Scientist: A proline sits in a strand of our target, a bacterial WYL domain-containing protein, and the starting nanobody gathers around its ring.

Target: MYDGTKEKVTLLCKNELMNYIVDKFGDEVETSPTDDSHFKAVVEVSVSQTFFAWVFQFNGEVKVTNPSAVVSRYREMLENALK

Starting nanobody: QVQLQESGGGLVQAGGSLRLSCAASGNIYIINLMGWYRQAPGKERELVASILISGYTNYADSVKGRFTISRDNAKNTVYLQMNSLKPEDTAVYYCAANEGAVRVGLAHREEVYDYWGQGTQVTVSS

Co-folded model of the target and the binder:
């Protein structure tokens, strides 16, 4: 398993969650505003169920927006949970 | 172009307080990072505090617990509340801003900031 490789994943986050993003990913994370209440963070992560569980804890206030393959994997996990 | 205008500087006795304001105007998209720098005579300009549009803040160690940065995003205005002022806080205070993506750990670097105000003098007497 080649799990030392991280992917760049884009998260769309509510502004008040910036401290959680910095706490999780450190202060090297690149962030940019999308509007007056949201920002995007570009993070390098190993995409896993643990990562998705971390995203899920924010009750939709952190969204995976890129890449589309990661978005699809998260959607599948959520759909499986609702079955 | 974005223009920054500082106000609120002046002369104050040690132990006193001042509140600085800086309003951005002009052709503004979204101002992500705003900050306060200061330069004392004969010294390099240094970061005092910075704040992202998200509300995330950073402070220089020398001012933690005494200074508070805040912003009003609707007015594109940043504030610096300076309490318990000391003579060593005497400097010209500059407002600075950036509209782009920011790595939080680099907000202390002057090259991150695209726009700068003219500065306002703060003098703290003993």
């Amino acid at each position: 398993m080649y799990d030392g490789t991280k992917e760049k994943v884009t998260l769309l986050c509510k502004n008040e969650l910036m401290n959680y993003i910095v706490d999780k990913f450190g202060d090297e994370v690149e962030t940019s505003p999308t509007d007056d209440s949201h920002f995007k963070a570009v993070v390098e992560v190993s995409v896993s169920q643990t990562f998705f569980a971390w995203v899920f804890q924010f009750n939709g206030e952190v969204k995976v927006t890129n890449p589309s393959a990661v978005v699809s994997r998260y959607r599948e996990m959520l759909e499986n949970a609702l079955k | 172009q974005v223009q920054l205008q500082e106000s609120g500087g002046g002369l104050v006795q040690a132990g006193g307080s001042l509140r600085l304001s800086c309003a951005a105007s002009g052709n503004i998209y979204i101002i992500n990072l705003m900050g306060w720098y200061r330069q004392a005579p004969g010294k390099e300009r240094e970061l005092v505090a910075s704040i992202l549009i998200s509300g995330y803040t950073n402070y220089a160690d020398s001012v933690k617990g005494r200074f508070t940065i805040s912003r009003d995003n609707a007015k594109n205005t940043v504030y610096l509340q300076m309490n318990s002022l000391k003579p060593e806080d005497t400097a010209v205070y500059y407002c600075a801003a950036n509209e782009g993506a920011v790595r939080v750990g680099l907000a202390h670097r002057e090259e991150v900031y695209d726009y700068w105000g003219q500065g306002t003098q703060v003098t703290v007497s003993s």

Colleague: That is the target's Pro33, counting sequentially along each chain. All structures and binding effects here are computed from modelled interfaces, not measured.

Scientist: What about Leu52Asp in CDR2, where leucine grazes the target's Met18?

Colleague: It is predicted to bind more weakly. Aspartate also just brushes Met18, and its charge probably suits that nonpolar neighbour poorly.

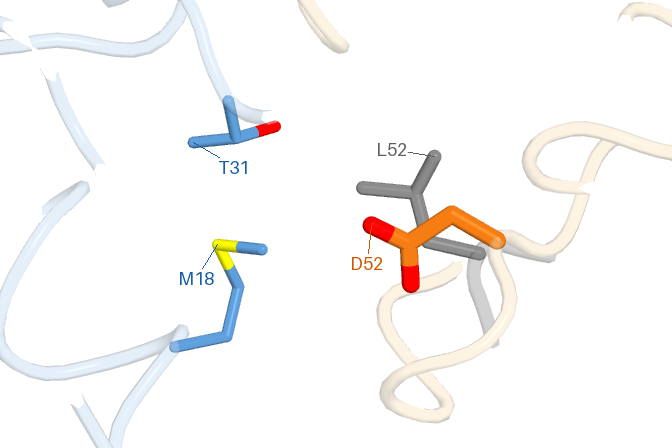
Leu52Asp beside Met18 and Thr31, with the old side chain gray, the new one orange and target residues blue. Here and below, any dashes link polar atoms that lie close in one sampled model; the text follows the consensus of the predictions, so the two can differ.

Scientist: And Gly105Asn? This CDR3 glycine forms a backbone hydrogen bond with the target's Asp27.

Colleague: Predicted binding is about the same, so glycine stays. Asparagine keeps that bond and touches the target's Asp27 and Glu28, but the binder's Val102 and Val104 each lose a hydrogen bond, perhaps cancelling the gain.

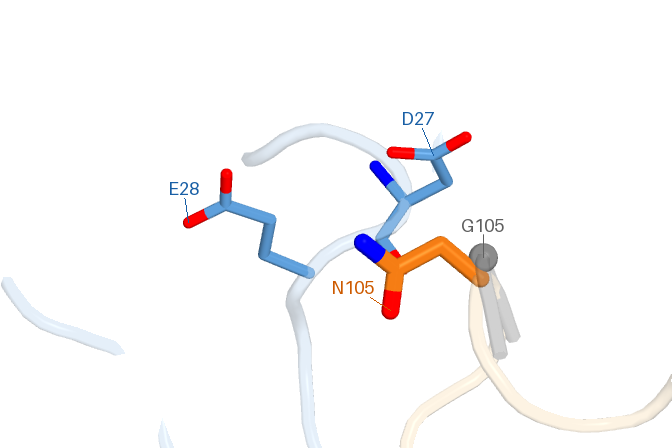
Gly105Asn with the target's Asp27 and Glu28.

Scientist: Val102 in CDR3 pairs its backbone with the target's Thr31. What does Val102Tyr do?

Colleague: It is expected to reduce affinity sharply. No reliable binding arrangement emerges; the ring may be too bulky for close backbone pairing.

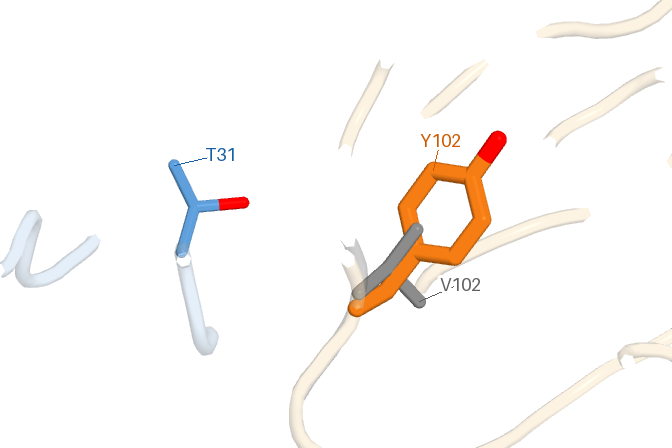
Val102Tyr with the target's Thr31.

Scientist: What about Ala107Ile, at a CDR3 position without lasting target contact?

Colleague: Predicted binding is stronger, and this candidate becomes the parent sequence. Isoleucine makes no lasting contact either, so it may act by reshaping the loop. Among several gains and losses, the binder's Asn32 now hydrogen-bonds to the target's Thr31 backbone, and Arg103 forms a salt bridge with the target's Glu28.

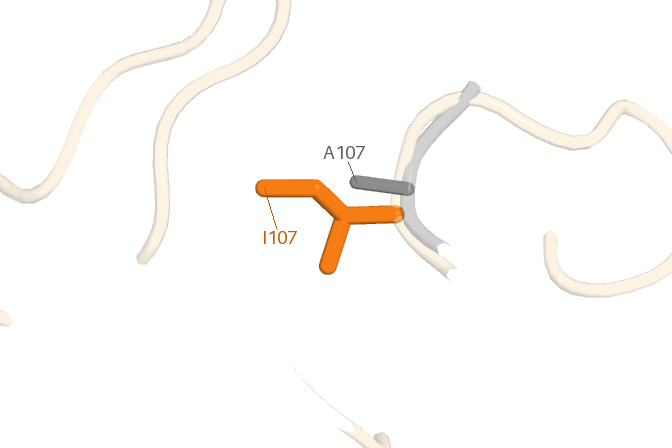
Ala107Ile, with no target residue close enough to draw.

Scientist: Suppose Gly105Pro replaces the glycine bonded to the target's Asp27?

Colleague: Predicted binding is far weaker, with no dependable docking. Proline lacks a backbone NH and restricts the chain, either of which could disrupt that bond.

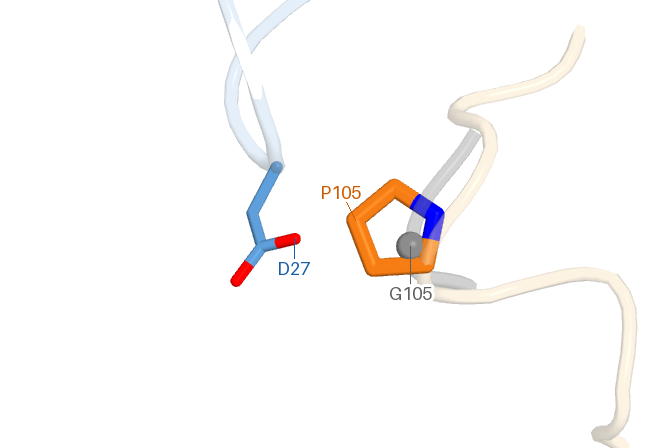
Gly105Pro with the target's Asp27.

Scientist: Arg103Tyr removes the CDR3 arginine salt-bridged to the target's Glu28. How does it fare?

Colleague: It is predicted to bind more tightly and is carried forward. Tyrosine lies against the target's Glu28 and Glu30. Covering their carbon stems with a broad ring seems worth more than the exposed charge pair.

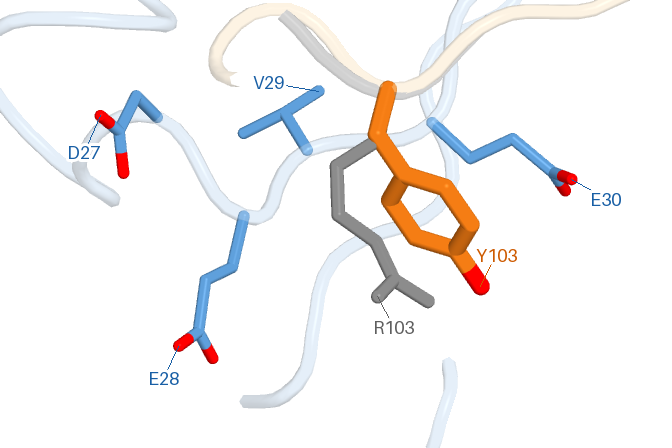
Arg103Tyr with the target's Asp27, Glu28, Val29 and Glu30.

Scientist: And Asn32Gln in CDR1? Asparagine bonds to the target's Thr31 backbone and touches Pro33.

Colleague: That swap is expected to reduce affinity. Glutamine keeps the bond and spreads across the target's Thr31, Ser32 and Pro33, while the binder's Leu52 loses contact with Thr31. The extra length may crowd this spot.

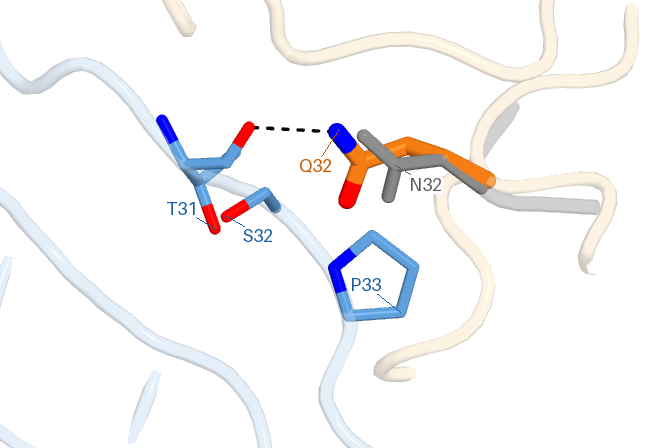
Asn32Gln with the target's Thr31, Ser32 and Pro33.

Scientist: What follows from Tyr103Ala, where the ring covers the target's Glu28 and Glu30?

Colleague: Predicted binding is much weaker. Alanine only skims the target from Asp27 to Glu30, which suggests this position needs a substantial side chain.

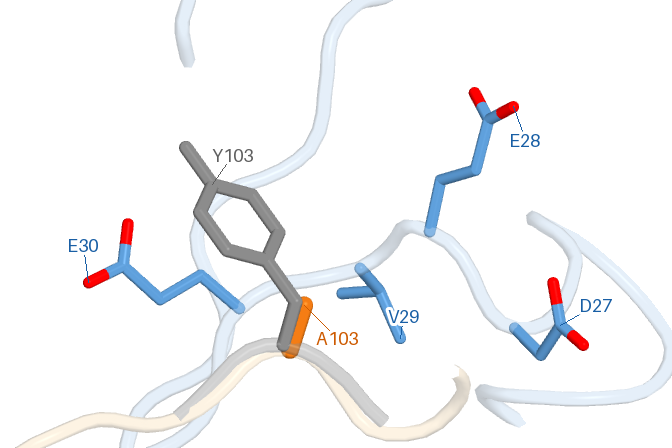
Tyr103Ala with the target's Asp27, Glu28, Val29 and Glu30.

Scientist: Ser54 in CDR2 rests against the target's Asn15, Met18 and Phe39. What about Ser54Thr?

Colleague: It is expected to enhance affinity and joins the parent sequence. Threonine has the same partners, and its added methyl probably fills the space more snugly.

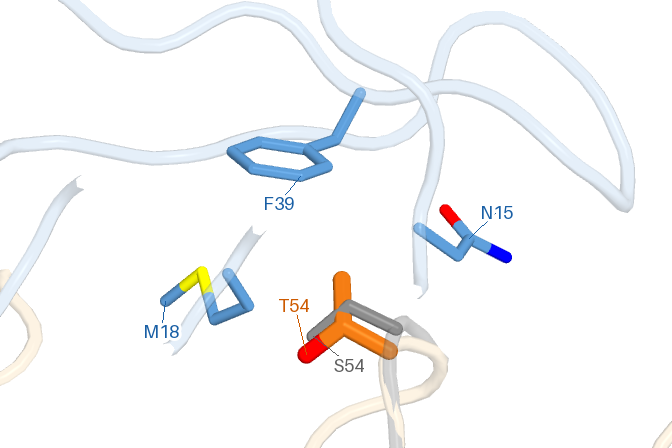
Ser54Thr with the target's Asn15, Met18 and Phe39.

Scientist: Consider Ile30Val, Ile53Leu and Val104Glu together. Both isoleucines touch the target's Pro33, and Ile30 also reaches Asp35. Val104 meets the target's Val22 and Asp27 and pairs with Val29's backbone.

Colleague: This candidate is predicted to bind far more weakly and has no trustworthy placement. Glutamate near the target's Val22 and acidic Asp27 is a plausible cause, but no swap is isolated.

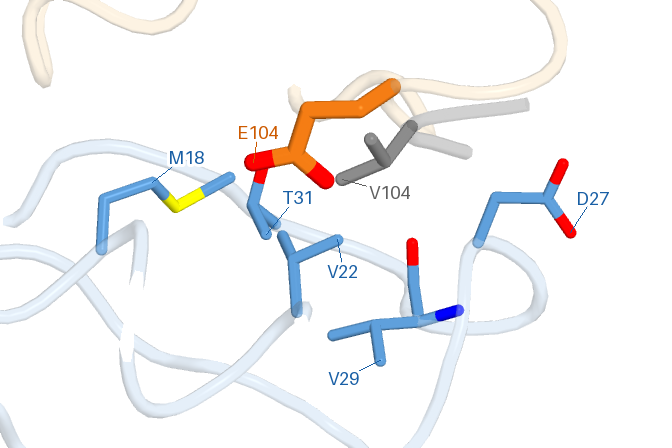
Val104Glu, laid onto the parent's pose, with the target's Met18, Val22, Asp27, Val29 and Thr31.

Scientist: And Ile30Lys, Thr54Ile and Tyr56Leu? Ile30 contacts the target's Pro33 and Asp35, Thr54 its Asn15, Met18 and Phe39, and Tyr56 its Met18 and Val22.

Colleague: The combination is expected to reduce affinity greatly. No convincing complex forms. Altering the fit at both the proline and the helix may be too much, though individual effects are unknown.

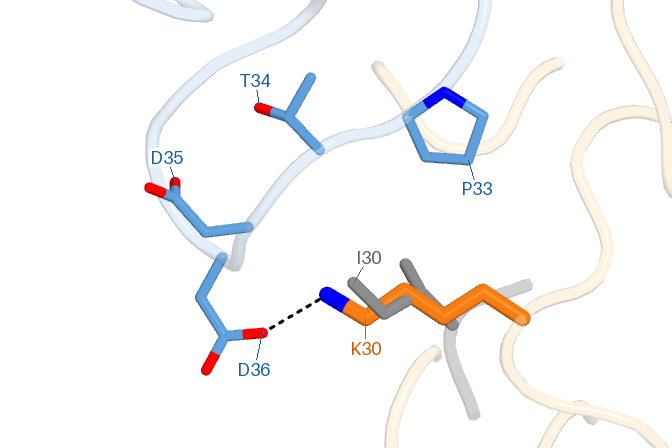
Ile30Lys with the target's Pro33, Thr34, Asp35 and Asp36.

Scientist: Does Tyr113Phe matter? That CDR3 tyrosine has no consistent target contact.

Colleague: Predicted binding is essentially unchanged, and tyrosine stays. Phenylalanine also lies away from the target, so the hydroxyl appears to contribute little.

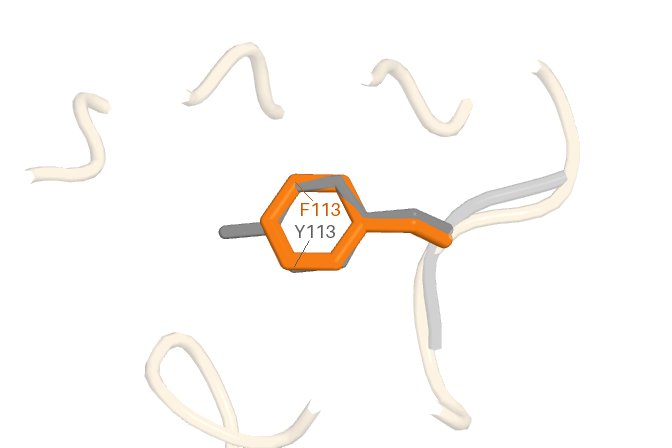
Tyr113Phe, with no target residue near enough to show.

Scientist: What about Tyr56Glu alone, replacing the CDR2 ring against the target's Met18 and Val22?

Colleague: It is predicted to bind much more weakly. Glutamate hardly reaches the target's Met18 and Asn19, and a carboxylate is probably poor cover for this nonpolar helix face.

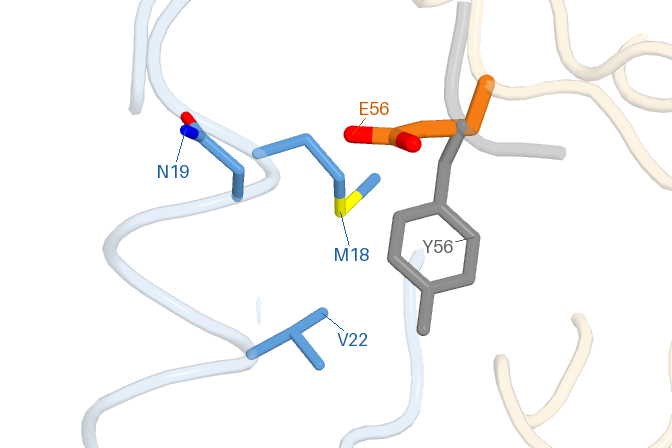
Tyr56Glu with the target's Met18, Asn19 and Val22.

Scientist: Take Asn98Leu, Glu99Ala and Gly105Arg in CDR3. Only the glycine has a steady contact, its backbone bond to the target's Asp27.

Colleague: Predicted binding is stronger, and all three enter the parent sequence. Arginine keeps the bond, lies along the target's Asp27 and Glu28, and forms a salt bridge with Glu28. Ala99 grazes the target's Pro33, while Leu98 makes no lasting contact. A better charge match to this acidic surface may help, but the credit cannot be divided.

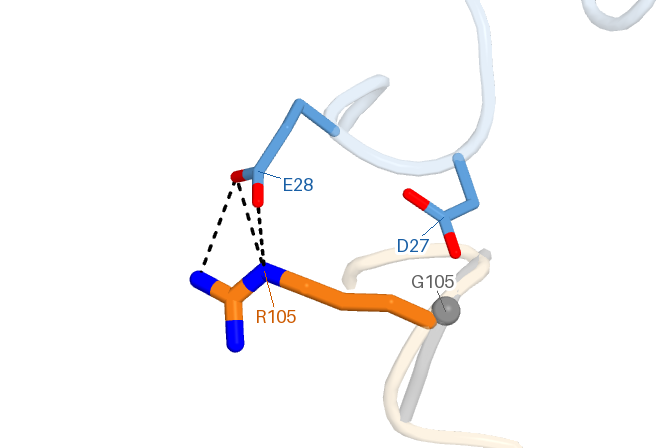
Gly105Arg with the target's Asp27 and Glu28.

Scientist: And Tyr56Asn, putting an uncharged amide where the ring meets the target's Met18 and Val22?

Colleague: Predicted binding is far weaker. Asparagine touches the target's Met18 and hydrogen-bonds to Asn19, but loses Val22. As with glutamate, polar chemistry apparently cannot replace the ring's coverage.

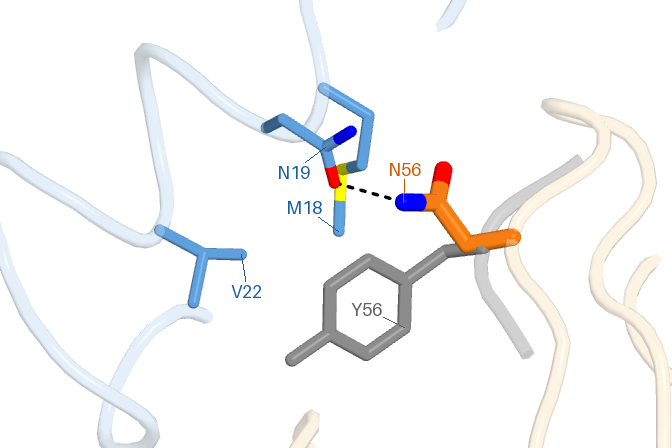
Tyr56Asn with the target's Met18, Asn19 and Val22.

Scientist: What of Asn32Tyr, Ile53Met and Gly100Ser? Asn32 bonds to the target's Thr31 backbone, Asn32 and Ile53 touch Pro33, and Gly100 skims Thr31.

Colleague: Together they are expected to reduce affinity. Tyr32 hydrogen-bonds to the target's Thr31 and spans Thr31 to Pro33, Met53 leaves Pro33 for Asp36, and Ser100 has no steady contact. The fit around the proline may suffer, though no single swap can be blamed.

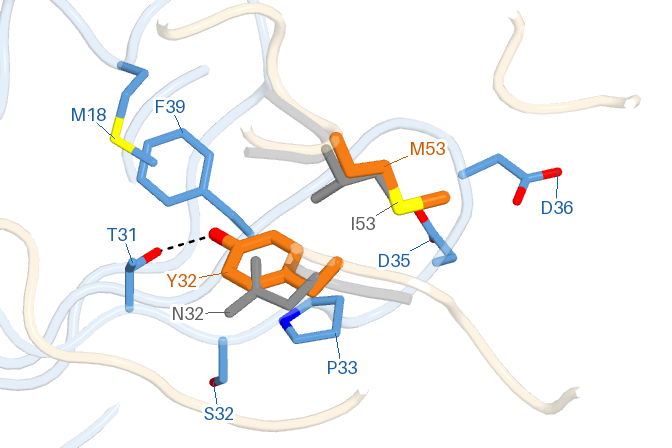
Asn32Tyr and Ile53Met with the target's Met18, Thr31, Ser32, Pro33, Asp35, Asp36 and Phe39.

Scientist: Which design is best overall?

Colleague: The one carrying Ser54Thr, Asn98Leu, Glu99Ala, Arg103Tyr, Gly105Arg and Ala107Ile. It is predicted to bind far more tightly than the start, with a confidently modelled interface.

Final nanobody: QVQLQESGGGLVQAGGSLRLSCAASGNIYIINLMGWYRQAPGKERELVASILITGYTNYADSVKGRFTISRDNAKNTVYLQMNSLKPEDTAVYYCAALAGAVYVRLIHREEVYDYWGQGTQVTVSS

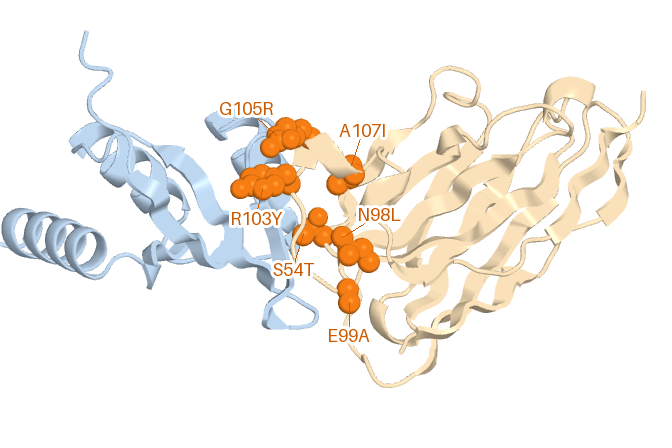
The whole final complex, with the target pale blue, the binder pale orange and side chains that differ from the start as orange spheres.

Scientist: So what does this target want from a binder?

Colleague: The predictions favor a CDR3 whose backbone pairs with the target's Asp27, Val29 and Thr31, through binder positions 105, 104 and 102. That stretch does best with compact valines at 102 and 104, a broad ring at 103, and arginine at 105 facing the target's Glu28, though the arginine's benefit is seen only alongside other swaps. Isoleucine at 107 helps, apparently indirectly.

At the target's helix, they favor tyrosine at binder position 56 over Met18 and Val22, and threonine at 54 beside Asn15, Met18 and Phe39. Around the target's Pro33, they support keeping the binder's Ile30, Asn32 and Ile53. They disfavor acids at 52 or 56, a small amide at 56, longer side chains at 32, tyrosine at 102, alanine at 103 and proline at 105.